# Mutating an antibody Fv against profilin

The target is profilin: MSWQGYVDEQLVGTGNITAAVIIGAADGSTWATSKNWTLKGGEGAGIVALYKNPADSFAKGITAGGVKYMAIKADDRSIYGKKGATGIVVVKTTQCIIIGYYDETKQPGNAAVVCEKLGDYLIENGY

The starting Fv, numbered sequentially along each chain: VH: EVQLVESGGGLVQPKGSLKLSCAASGFTFSNDIMNWVRQAPGKGLEWVARINLKSNSYVTYYADSVKDRFTISRDDSQSMLYLQMNNLKTEDTAMYYCVRMFFDYWGQGTSVTVSS VL: DIQMTQSPASLSASVGETVTITCRASGNIKKNVAWFQQKQGKSPQLLVYNSKYLGDGVPSRFSGSGSGTQYSLKINSLQPEDFGSYYCQHSNANSSTFGGGTKLEIK

Computed backbone of the complex, before any changes:
């Protein structure tokens, strides 16, 4: 399955994620992004930089799609952010970072499970 | 759209060498882990080798049957995958496929025959 | 390394029948199983990945299932184009392993 296929089918197509992007873990370059939502310039690199010290997310927030989310979880693998009823799930693998945005119609826990499950699968296969 | 085209196969004597190439197009080659898979005549599929991305130092893995004889490499600027095969044996006779990770796209294969 | 034991090695069936092919892994492979179809003279094509998800353009009459060490490919209502060879596969970061294959023939 292509990288666009993972975004469209395994993230957004589950019904638990409103929009998604996968970026390279080395430089934050976009590997694939869903329709009608994408990272703005510099945001990919900014997310990569948070993983140097994930706890900085609690002070800096996570900026994606032009929106700053308040961190509610941040460790070497996962950074979760919220803004009201919406939020973002960020899951780092060895080679890439999964970013899932969910709107107020979604359950945050279900969005997290979807992103974490794809993260596990990618890591198991060398990504 | 996505294409993987192998070349470089042929007839070679035992203990000889051969270098296979795979030209990739229709996707961002540098973002994909790449594999070689072979199939001996009338037999099943056998994974041969894998190469990871530049960001993971191009780390490589090999099947035990080819370890220390075969070398997988890649050129991301030209979107090329290679398999250098040395000290060839008759059991290396097979169709060799270029395959990207998750095995969703396979080349058409290039045939290698190792015979006296 | 994980070994994949695929059965049966060959299978005869008629158009319209339902068949099941199985693979047993030597250890827990966490549903990281793919299934491939290979028609004579052609490259393999992906049918199922991650145990149960269909590849692009694969008809819904194909389904995968399983957990732990036991996995199956089911083909409902066989069509003439379904005859050929089938392989299961496990992959991890370091290697991939194919099952021995199943040749599906017209009865």
């Amino acid at each position: 399955m292509s990288w666009q296929g993972y975004v469209d089918e395994q993230l957004v197509g589950t019904g638990n994620i409103t929009a998604a992007v996968i970026i390279g873990a080395a430089d934050g370059s976009t590997w694939a992004t869903s329709k009608n939502w994408t990272l703005k310039g510099g945001e990919g690199a900014g997310i990569v930089a948070l993983y140097k010290n994930p706890a900085d997310s609690f002070a800096k927030g996570i900026t994606a799609g032009g929106v700053k989310y308040m961190a509610i979880k941040a460790d070497d693998r996962s950074i979760y952010g919220k803004k009201g009823a919406t939020g973002i799930v960020v899951v780092k693998t060895t080679q890439c970072i999964i970013i899932g945005y969910y709107d107020e119609t979604k359950q945050p826990g279900n969005a997290a499970v979807v992103c974490e499950k794809l993260g596990d699968y990618l890591i198991e296969n060398g990504y | 759209e996505v294409q993987l085209v192998e070349s470089g196969g042929g007839l070679v004597q035992p203990k000889g060498s051969l270098k296979l190439s795979c030209a990739a197009s229709g996707f961002t080659f540098s973002n994909d882990i790449m594999n070689w898979v072979r199939q001996a005549p009338g037999k099943g599929l056998e994974w041969v080798a894998r190469i990871n991305l530049k960001s993971n130092s191009y780390v490589t893995y090999y099947a035990d049957s080819v370890k220390d004889r075969f070398t997988i490499s890649r050129d991301d600027s030209q979107s090329m995958l290679y398999l250098q095969m040395n000290n060839l044996k008759t059991e290396d006779t097979a169709m060799y496929y270029c395959v990207r990770m998750f095995f969703d796209y396979w080349g058409q294969g290039t045939s290698v025959t190792v015979s006296s | 390394d994980i070994q994949m034991t695929q059965s049966p090695a060959s299978l005869s069936a008629s158009v319209g029948e339902t068949v099941t092919i199985t693979c047993r892994a030597s250890g827990n492979i966490k549903k990281n199983v793919a299934w491939f179809q290979q028609k004579q003279g052609k490259s393999p094509q992906l049918l199922v990945y991650n145990s149960k998800y269909l590849g692009d353009g694969v008809p819904s009459r194909f389904s995968g299932s399983g957990s732990g060490t036991q996995y199956s490919l089911k083909i409902n209502s066989l069509q003439p184009e379904d005859f050929g060879s089938y392989y299961c596969q496990h992959s991890n970061a370091n290697s991939s392993t194919f099952g021995g294959g199943t040749k599906l023939e017209i009865k």

Every structure and every verdict on binding here comes from computation, with no experimental measurement behind it.

## H:F102L/L:N92D

Heavy-chain H:F102 rests against profilin's Y6, Y121, L122, N125 and Y127, while light-chain L:N92 only grazes E124 and N125. (Target residues carry no prefix.) With leucine and aspartate in their places, computed binding is about the same, so the starting design remains the template, the best design so far.

H:L102 keeps all of these partners except L122, and L:D92 stays peripheral. An aromatic ring appears dispensable at H:102.

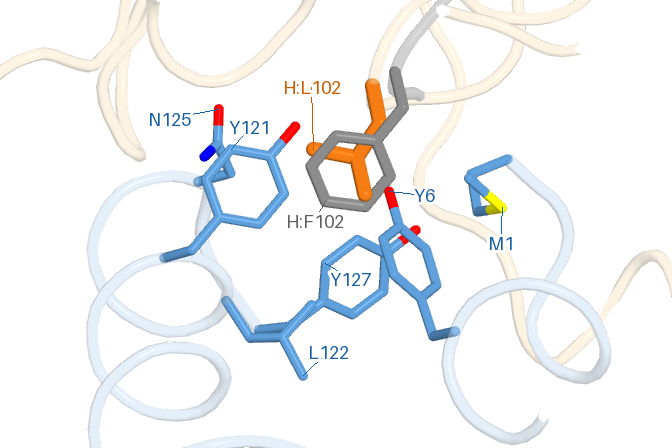
H:F102L among Y6, Y121, L122, N125 and Y127, with the old side chain gray, the new one orange and target residues blue. The close-ups each come from a single predicted structure, whose polar contacts are dashed; a bond that most other predictions lack is treated as absent in the text.

## H:F102G/L:S91H

Glycine removes the H:F102 ring from its tyrosine-rich surroundings, and histidine replaces L:S91, which scarcely reaches N125. The mutant comes out level in the prediction and is not kept.

H:G102 trades side-chain packing for a backbone-to-backbone hydrogen bond with M1. L:H91 gains a hydrogen bond to N125 as L:N32 loses its own. Gains and losses may cancel.

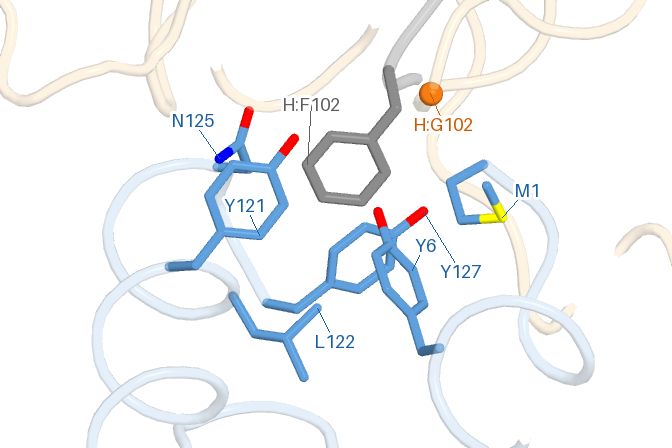
H:F102G with target residues M1, Y6, Y121, N125 and Y127.

## H:N31D

H:N31, in CDR-H1, lies against W31 and hydrogen-bonds to it. When it becomes aspartate, computed binding goes down sharply, and the template is unchanged.

H:D31 makes the same contacts, so they do not explain the loss. One possibility is the cost of partly burying a negative charge beside a tryptophan.

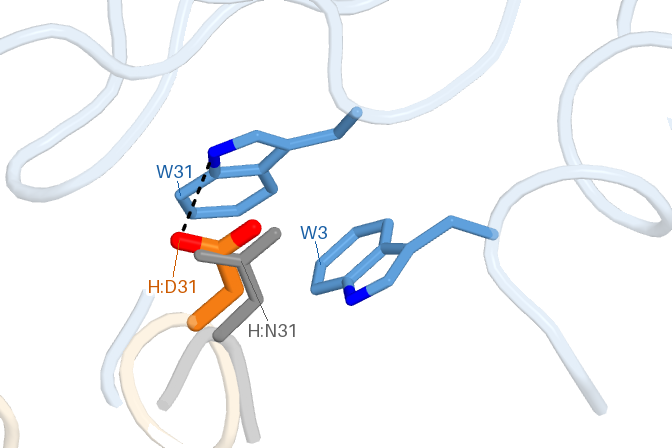
H:N31D beside the target's W3 and W31.

## H:I33S/H:N52S/H:D104G

H:I33 covers G126 and Y127 at the target's C-terminus, and H:N52 hydrogen-bonds to the G126 backbone. At the N-terminus, H:D104 bonds to the backbone of M1 and S2. Shortening all three is computed to be unfavorable, and the mutant is dropped.

H:S33 holds Y127 but gives up G126, H:S52 has no lasting contact, and H:G104 only brushes M1. A looser grip on both termini is a likely cause, though no single mutation can be blamed.

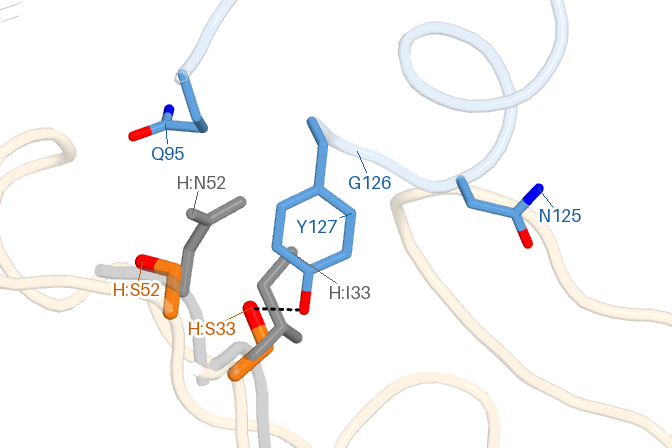
H:I33S/H:N52S with target residues Q95, N125, G126 and Y127.

## H:S55N/H:F102L/L:S91N

H:S55, in CDR-H2, hydrogen-bonds to Q95, H:F102 sits among the target's tyrosines, and L:S91, in CDR-L3, hardly meets N125. This mutant comes out ahead in the prediction and becomes the template.

H:N55 reaches A26 and bonds to the T94 backbone, while H:N52 picks up Q95. L:N91 hydrogen-bonds to N125, and H:L102 retains Y121, N125 and Y127. The longer amides plausibly reach partners that serine cannot, but the credit belongs to the three mutations together.

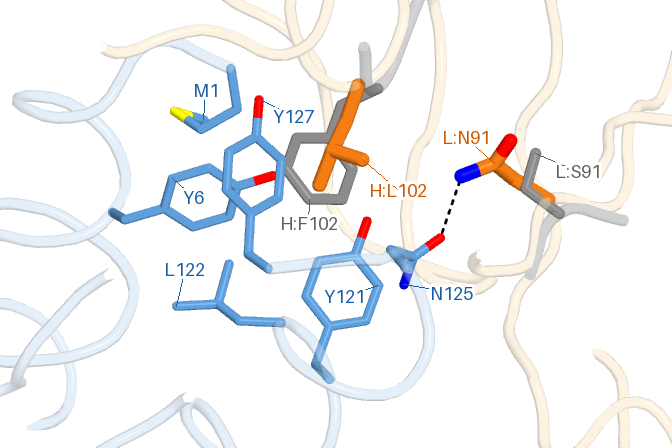
H:F102L/L:S91N with target residues Y6, Y121, N125 and Y127.

## H:L53Q

H:L53, in CDR-H2, leans on W31 and Q95. Glutamine here is computed to be strongly unfavorable, so leucine stays.

The prediction yields no reliable bound arrangement, leaving no new contacts to interpret. Since this is a lone mutation, it suggests that a polar amide is poorly suited to this spot beside W31.

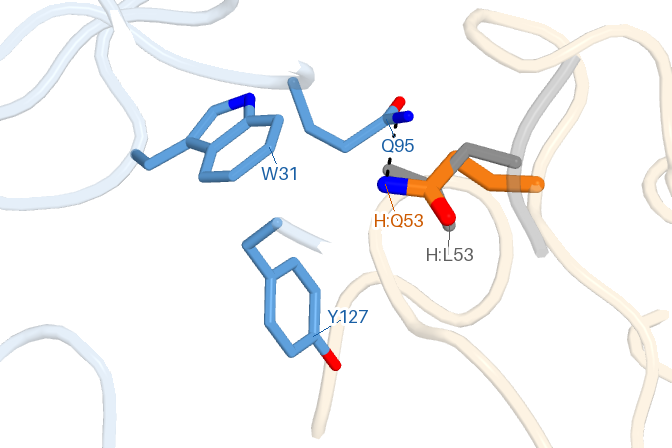
H:L53Q with target residues W31, Q95 and Y127.

## H:D32Y/H:L53F/L:A93S

H:D32 hydrogen-bonds to W3, H:L53 contacts W31 and Q95, and L:A93 shares a backbone hydrogen bond with E124. With all three enlarged, the mutant falls far behind in the prediction and is set aside.

H:Y32 lies against W3 and bonds to its backbone, and H:F53 adds Y127. However, the bonds to the backbone of E124, G126 and T94 disappear. The bulky rings may displace neighboring residues, costing more than their added contact returns.

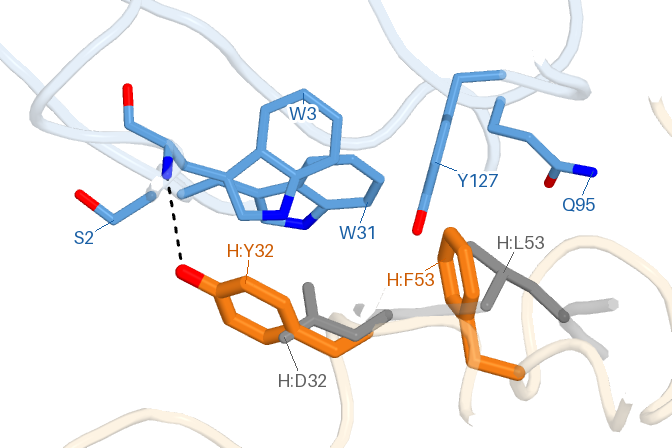
H:D32Y/H:L53F among the target's W3, W31, Q95 and Y127.

## H:R100F/L:N91A

H:R100, in CDR-H3, has only glancing contact with S2, whereas L:N91 hydrogen-bonds to N125. Computed binding goes down with this pair, and the template stands.

H:F100 finds no stable partner, and L:A91 cannot make the side-chain bond. H:M101 also shifts from S2, W3 and Y6 toward N125. The result fits a useful polar contact at L:91, although losing the arginine could also disturb CDR-H3.

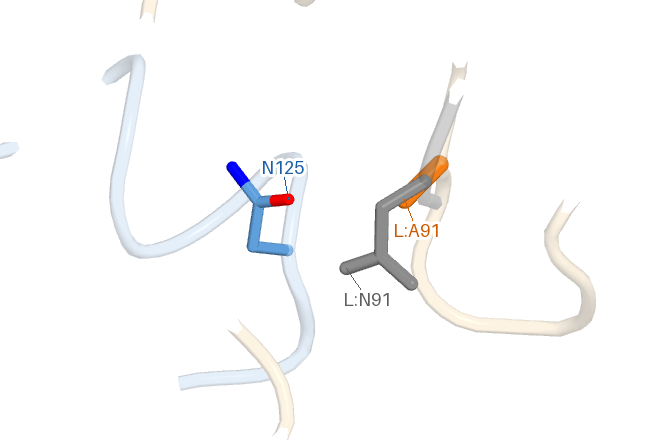
L:N91A beside the target's N125.

## H:L53V/H:D104G

Valine shortens H:L53, which meets W31 and Q95, and glycine replaces H:D104, which rests on M1. Computed binding holds roughly steady, and neither mutation is carried forward.

H:V53 just skims Q95, and H:G104 loses touch with the target. Meanwhile H:N55 bonds to Q95 and H:L102 engages W3 and Y6, perhaps offsetting these losses and the hydrogen bonds lost by H:N31 and H:N52. A smaller nonpolar residue at H:53 is tolerated in this combination.

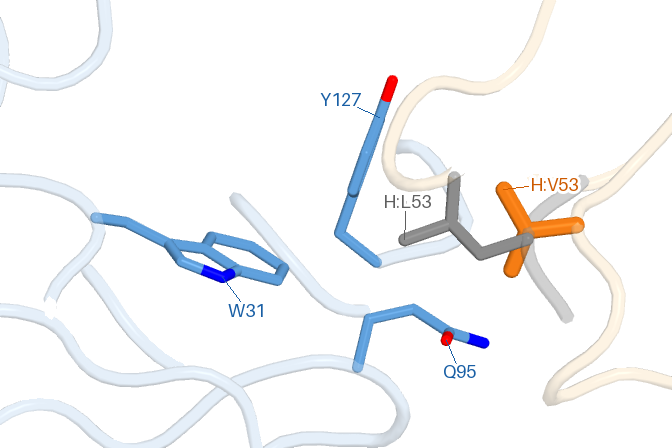
H:L53V with target residues W31, Q95 and Y127.

## L:L54N

L:L54, in CDR-L2, sits at the fringe of the interface near M1 and E9. Asparagine is computed to be about neutral, so the template keeps leucine.

L:N54 is just as marginal, which probably explains why a change in polarity matters so little.

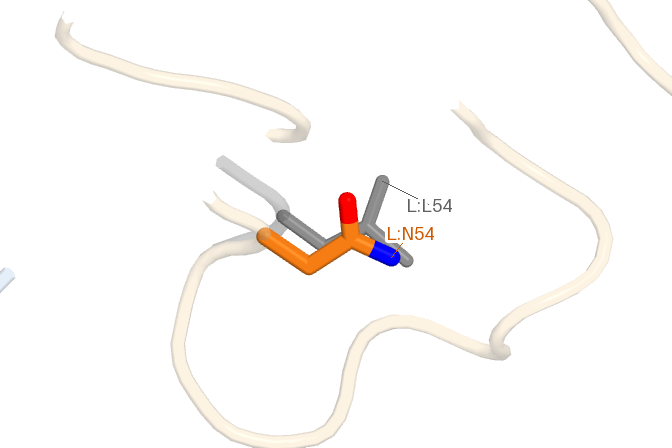
L:L54N, with no target residue near enough to be drawn.

## H:N31H/L:N50W

H:N31 contacts and hydrogen-bonds to W31, while L:N50, in CDR-L2, touches Y121. With a ring at each position, computed binding goes up, and this mutant becomes the template.

H:H31 preserves the W31 interactions and adds a bond from its backbone to W3. L:W50 spreads across Q10, K117, L118 and Y121. A broad indole plausibly suits this helical surface, and histidine, unlike aspartate, can readily stay neutral beside W31. Their separate contributions are unknown.

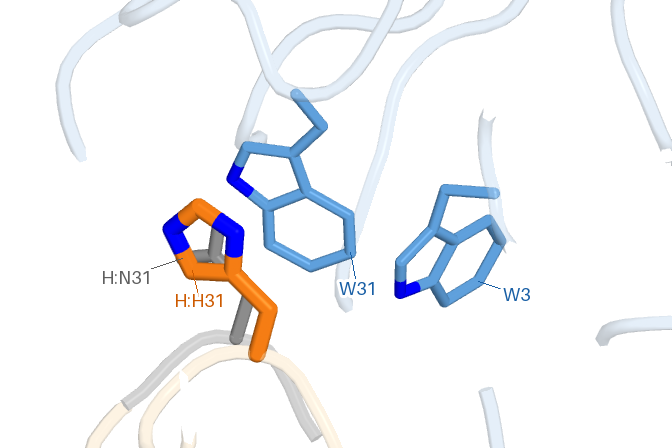
H:N31H beside the target's W3 and W31.

## H:I33L/L:K30N/L:N92V

H:I33 lies over G126 and Y127, bonding to the latter through its backbone. L:K30 is at the edge of contact with E124, as is L:N92 with E124 and N125. The prediction puts this mutant level with the template, which is retained.

H:L33 reproduces the isoleucine's contacts, and both light-chain positions remain peripheral. An unfavorable approach between L:D56 and E9 also disappears, with no evident net benefit.

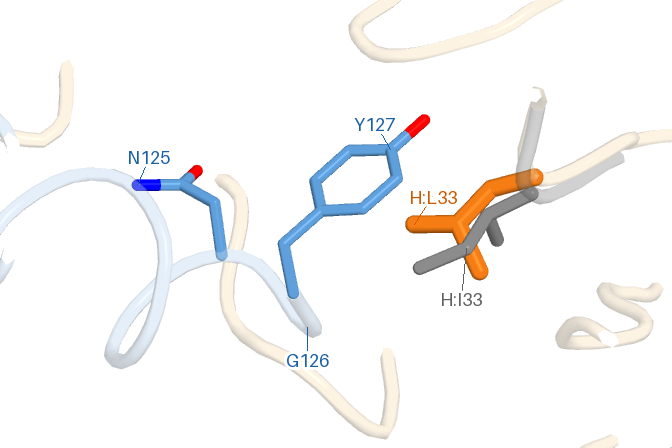
H:I33L with target residues N125, G126 and Y127.

## H:L53I/H:N56R/H:L102D

In this template H:L53 contacts Q95, H:N56 brushes T94 and Q95, and H:L102 sits against Y121 and N125. The combination is computed to be highly unfavorable and is discarded.

H:I53 adds W31, and H:R56 lies along T94 and Q95. H:D102 leaves Y121 and N125 to touch M1 and hydrogen-bond to Y6. Since mutants with leucine or glycine at H:102 are tolerated, a charge among the tyrosines is a reasonable suspect, but the other mutations may contribute.

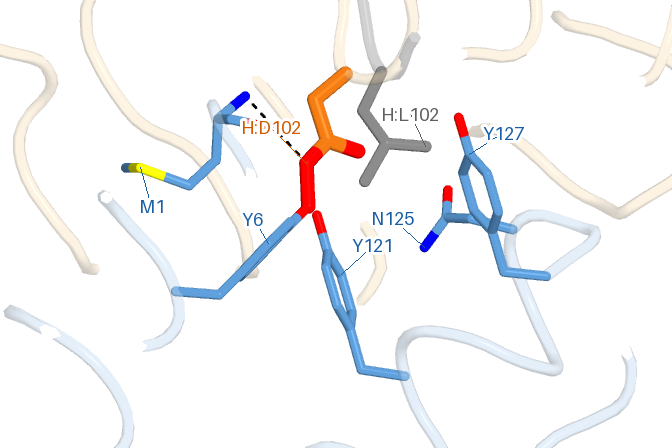
H:L102D among the target's M1, Y6, Y121, N125 and Y127.

## H:L53I/L:Y49W/L:D56E

H:L53 touches Q95, the framework residue L:Y49 meets M1 and hydrogen-bonds to Q10, and L:D56 lies near the like-charged E9. Replacing them sends computed binding steeply down, so the template is unchanged.

L:W49 contacts M1, Y6, Q10 and Y121 but lacks the hydrogen bond, and L:E56 still faces E9. L:W50 loses Q10, while H:I33 and H:N52 release G126. Adjacent tryptophans may crowd each other. H:I53 again reaches W31, yet its presence in both this mutant and the previous one keeps it under suspicion.

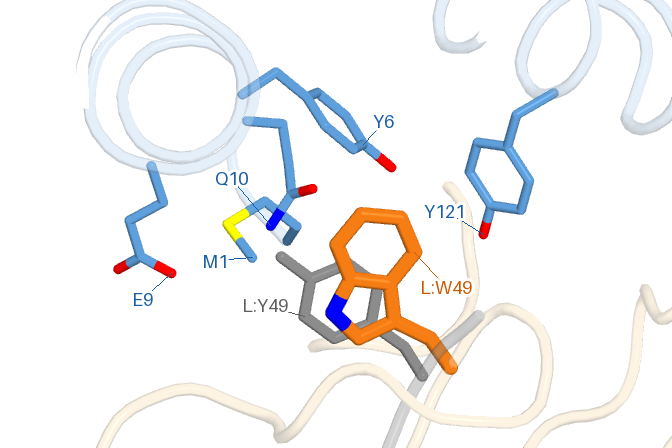
L:Y49W with target residues M1, Y6, E9, Q10 and Y121.

## H:M101G

H:M101, in CDR-H3, nestles against W3, Y6 and Y127, and glycine removes its side chain entirely. The mutation is computed to be favorable and joins the template.

H:G101 only grazes Y127. Elsewhere H:L53 regains W31, and H:D104 moves its hydrogen bond from the backbone of M1 to that of S2. These small changes hardly explain the gain. Glycine may relieve crowding or let the loop settle more comfortably.

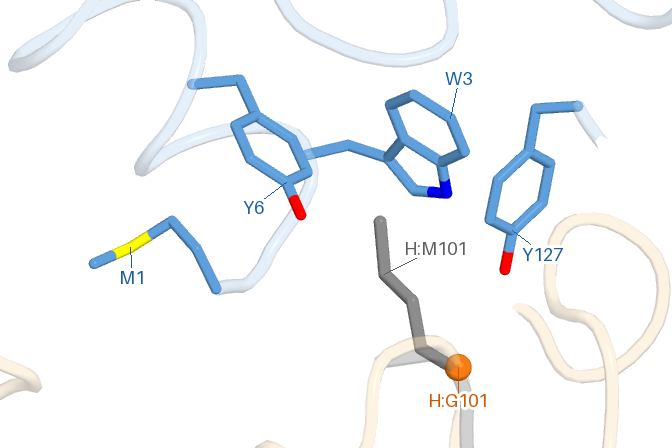
H:M101G with target residues M1, W3, Y6 and Y127.

## H:N52T

H:N52, in CDR-H2, hydrogen-bonds to the G126 backbone. Threonine leaves computed binding essentially unchanged and is not adopted.

H:T52 makes no persistent contact, and H:L53 shifts from W31 to Y127. The G126 bond therefore seems dispensable in this setting.

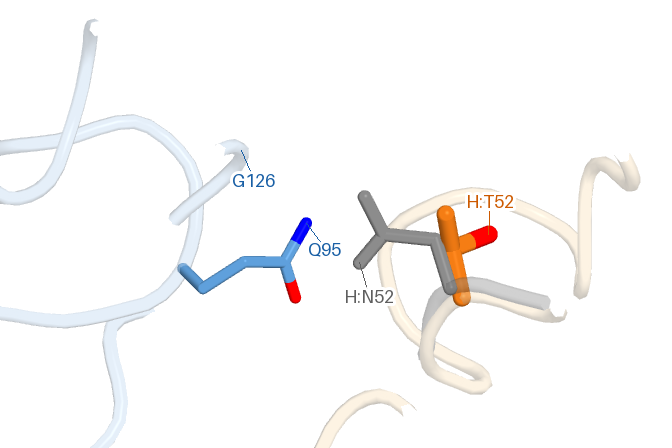
H:N52T beside the target's Q95 and G126.

## The final design

The best design carries H:N31H/H:S55N/H:M101G/H:F102L/L:N50W/L:S91N. It comes out far ahead of the starting Fv in the prediction, with a confidently modelled interface.

Its sequence: VH: EVQLVESGGGLVQPKGSLKLSCAASGFTFSHDIMNWVRQAPGKGLEWVARINLKNNSYVTYYADSVKDRFTISRDDSQSMLYLQMNNLKTEDTAMYYCVRGLFDYWGQGTSVTVSS VL: DIQMTQSPASLSASVGETVTITCRASGNIKKNVAWFQQKQGKSPQLLVYWSKYLGDGVPSRFSGSGSGTQYSLKINSLQPEDFGSYYCQHNNANSSTFGGGTKLEIK

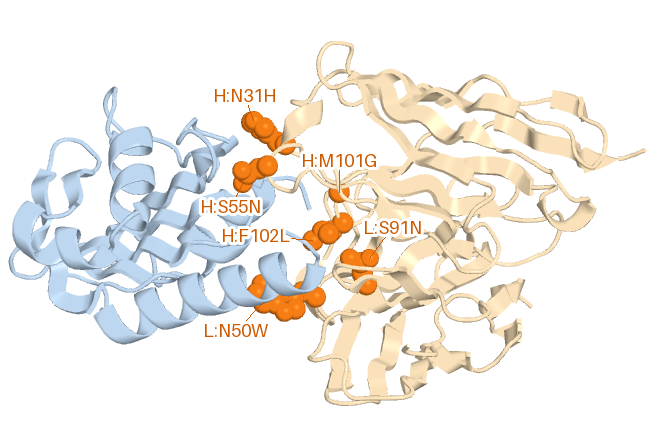
The final complex, with profilin pale blue, the Fv pale orange and side chains that differ from the start as orange spheres.

## What profilin wants from a binder

The predictions favor a heavy chain that covers W3, W31, Q95 and the target's C-terminus. H:31 suits histidine or asparagine, which can both lie against W31 and hydrogen-bond to it, while H:D32 bonds to W3. Isoleucine or leucine at H:33 covers G126 and Y127, and leucine is the best-supported choice at H:53. In CDR-H3, glycine is favored over methionine at H:101, and leucine suffices at H:102.

Against the helices, the favored light chain has tyrosine at L:49 bonding to Q10, tryptophan at L:50 reaching from Q10 to Y121, and asparagine at L:91 bonding to N125. The evidence for L:W50 and L:N91, as for H:H31 and for H:N55 near T94, comes only from combined mutations.

The clearest things to avoid are aspartate at H:31 and glutamine at H:53, each of which sharply lowers computed binding by itself. Combined mutants also caution against aspartate at H:102, isoleucine at H:53, large rings at H:32 and H:53, tryptophan at L:49, and trimming the contacts with both termini at once. More contact does not reliably raise predicted affinity here: several bulkier mutants fall behind, while removing the H:101 side chain helps.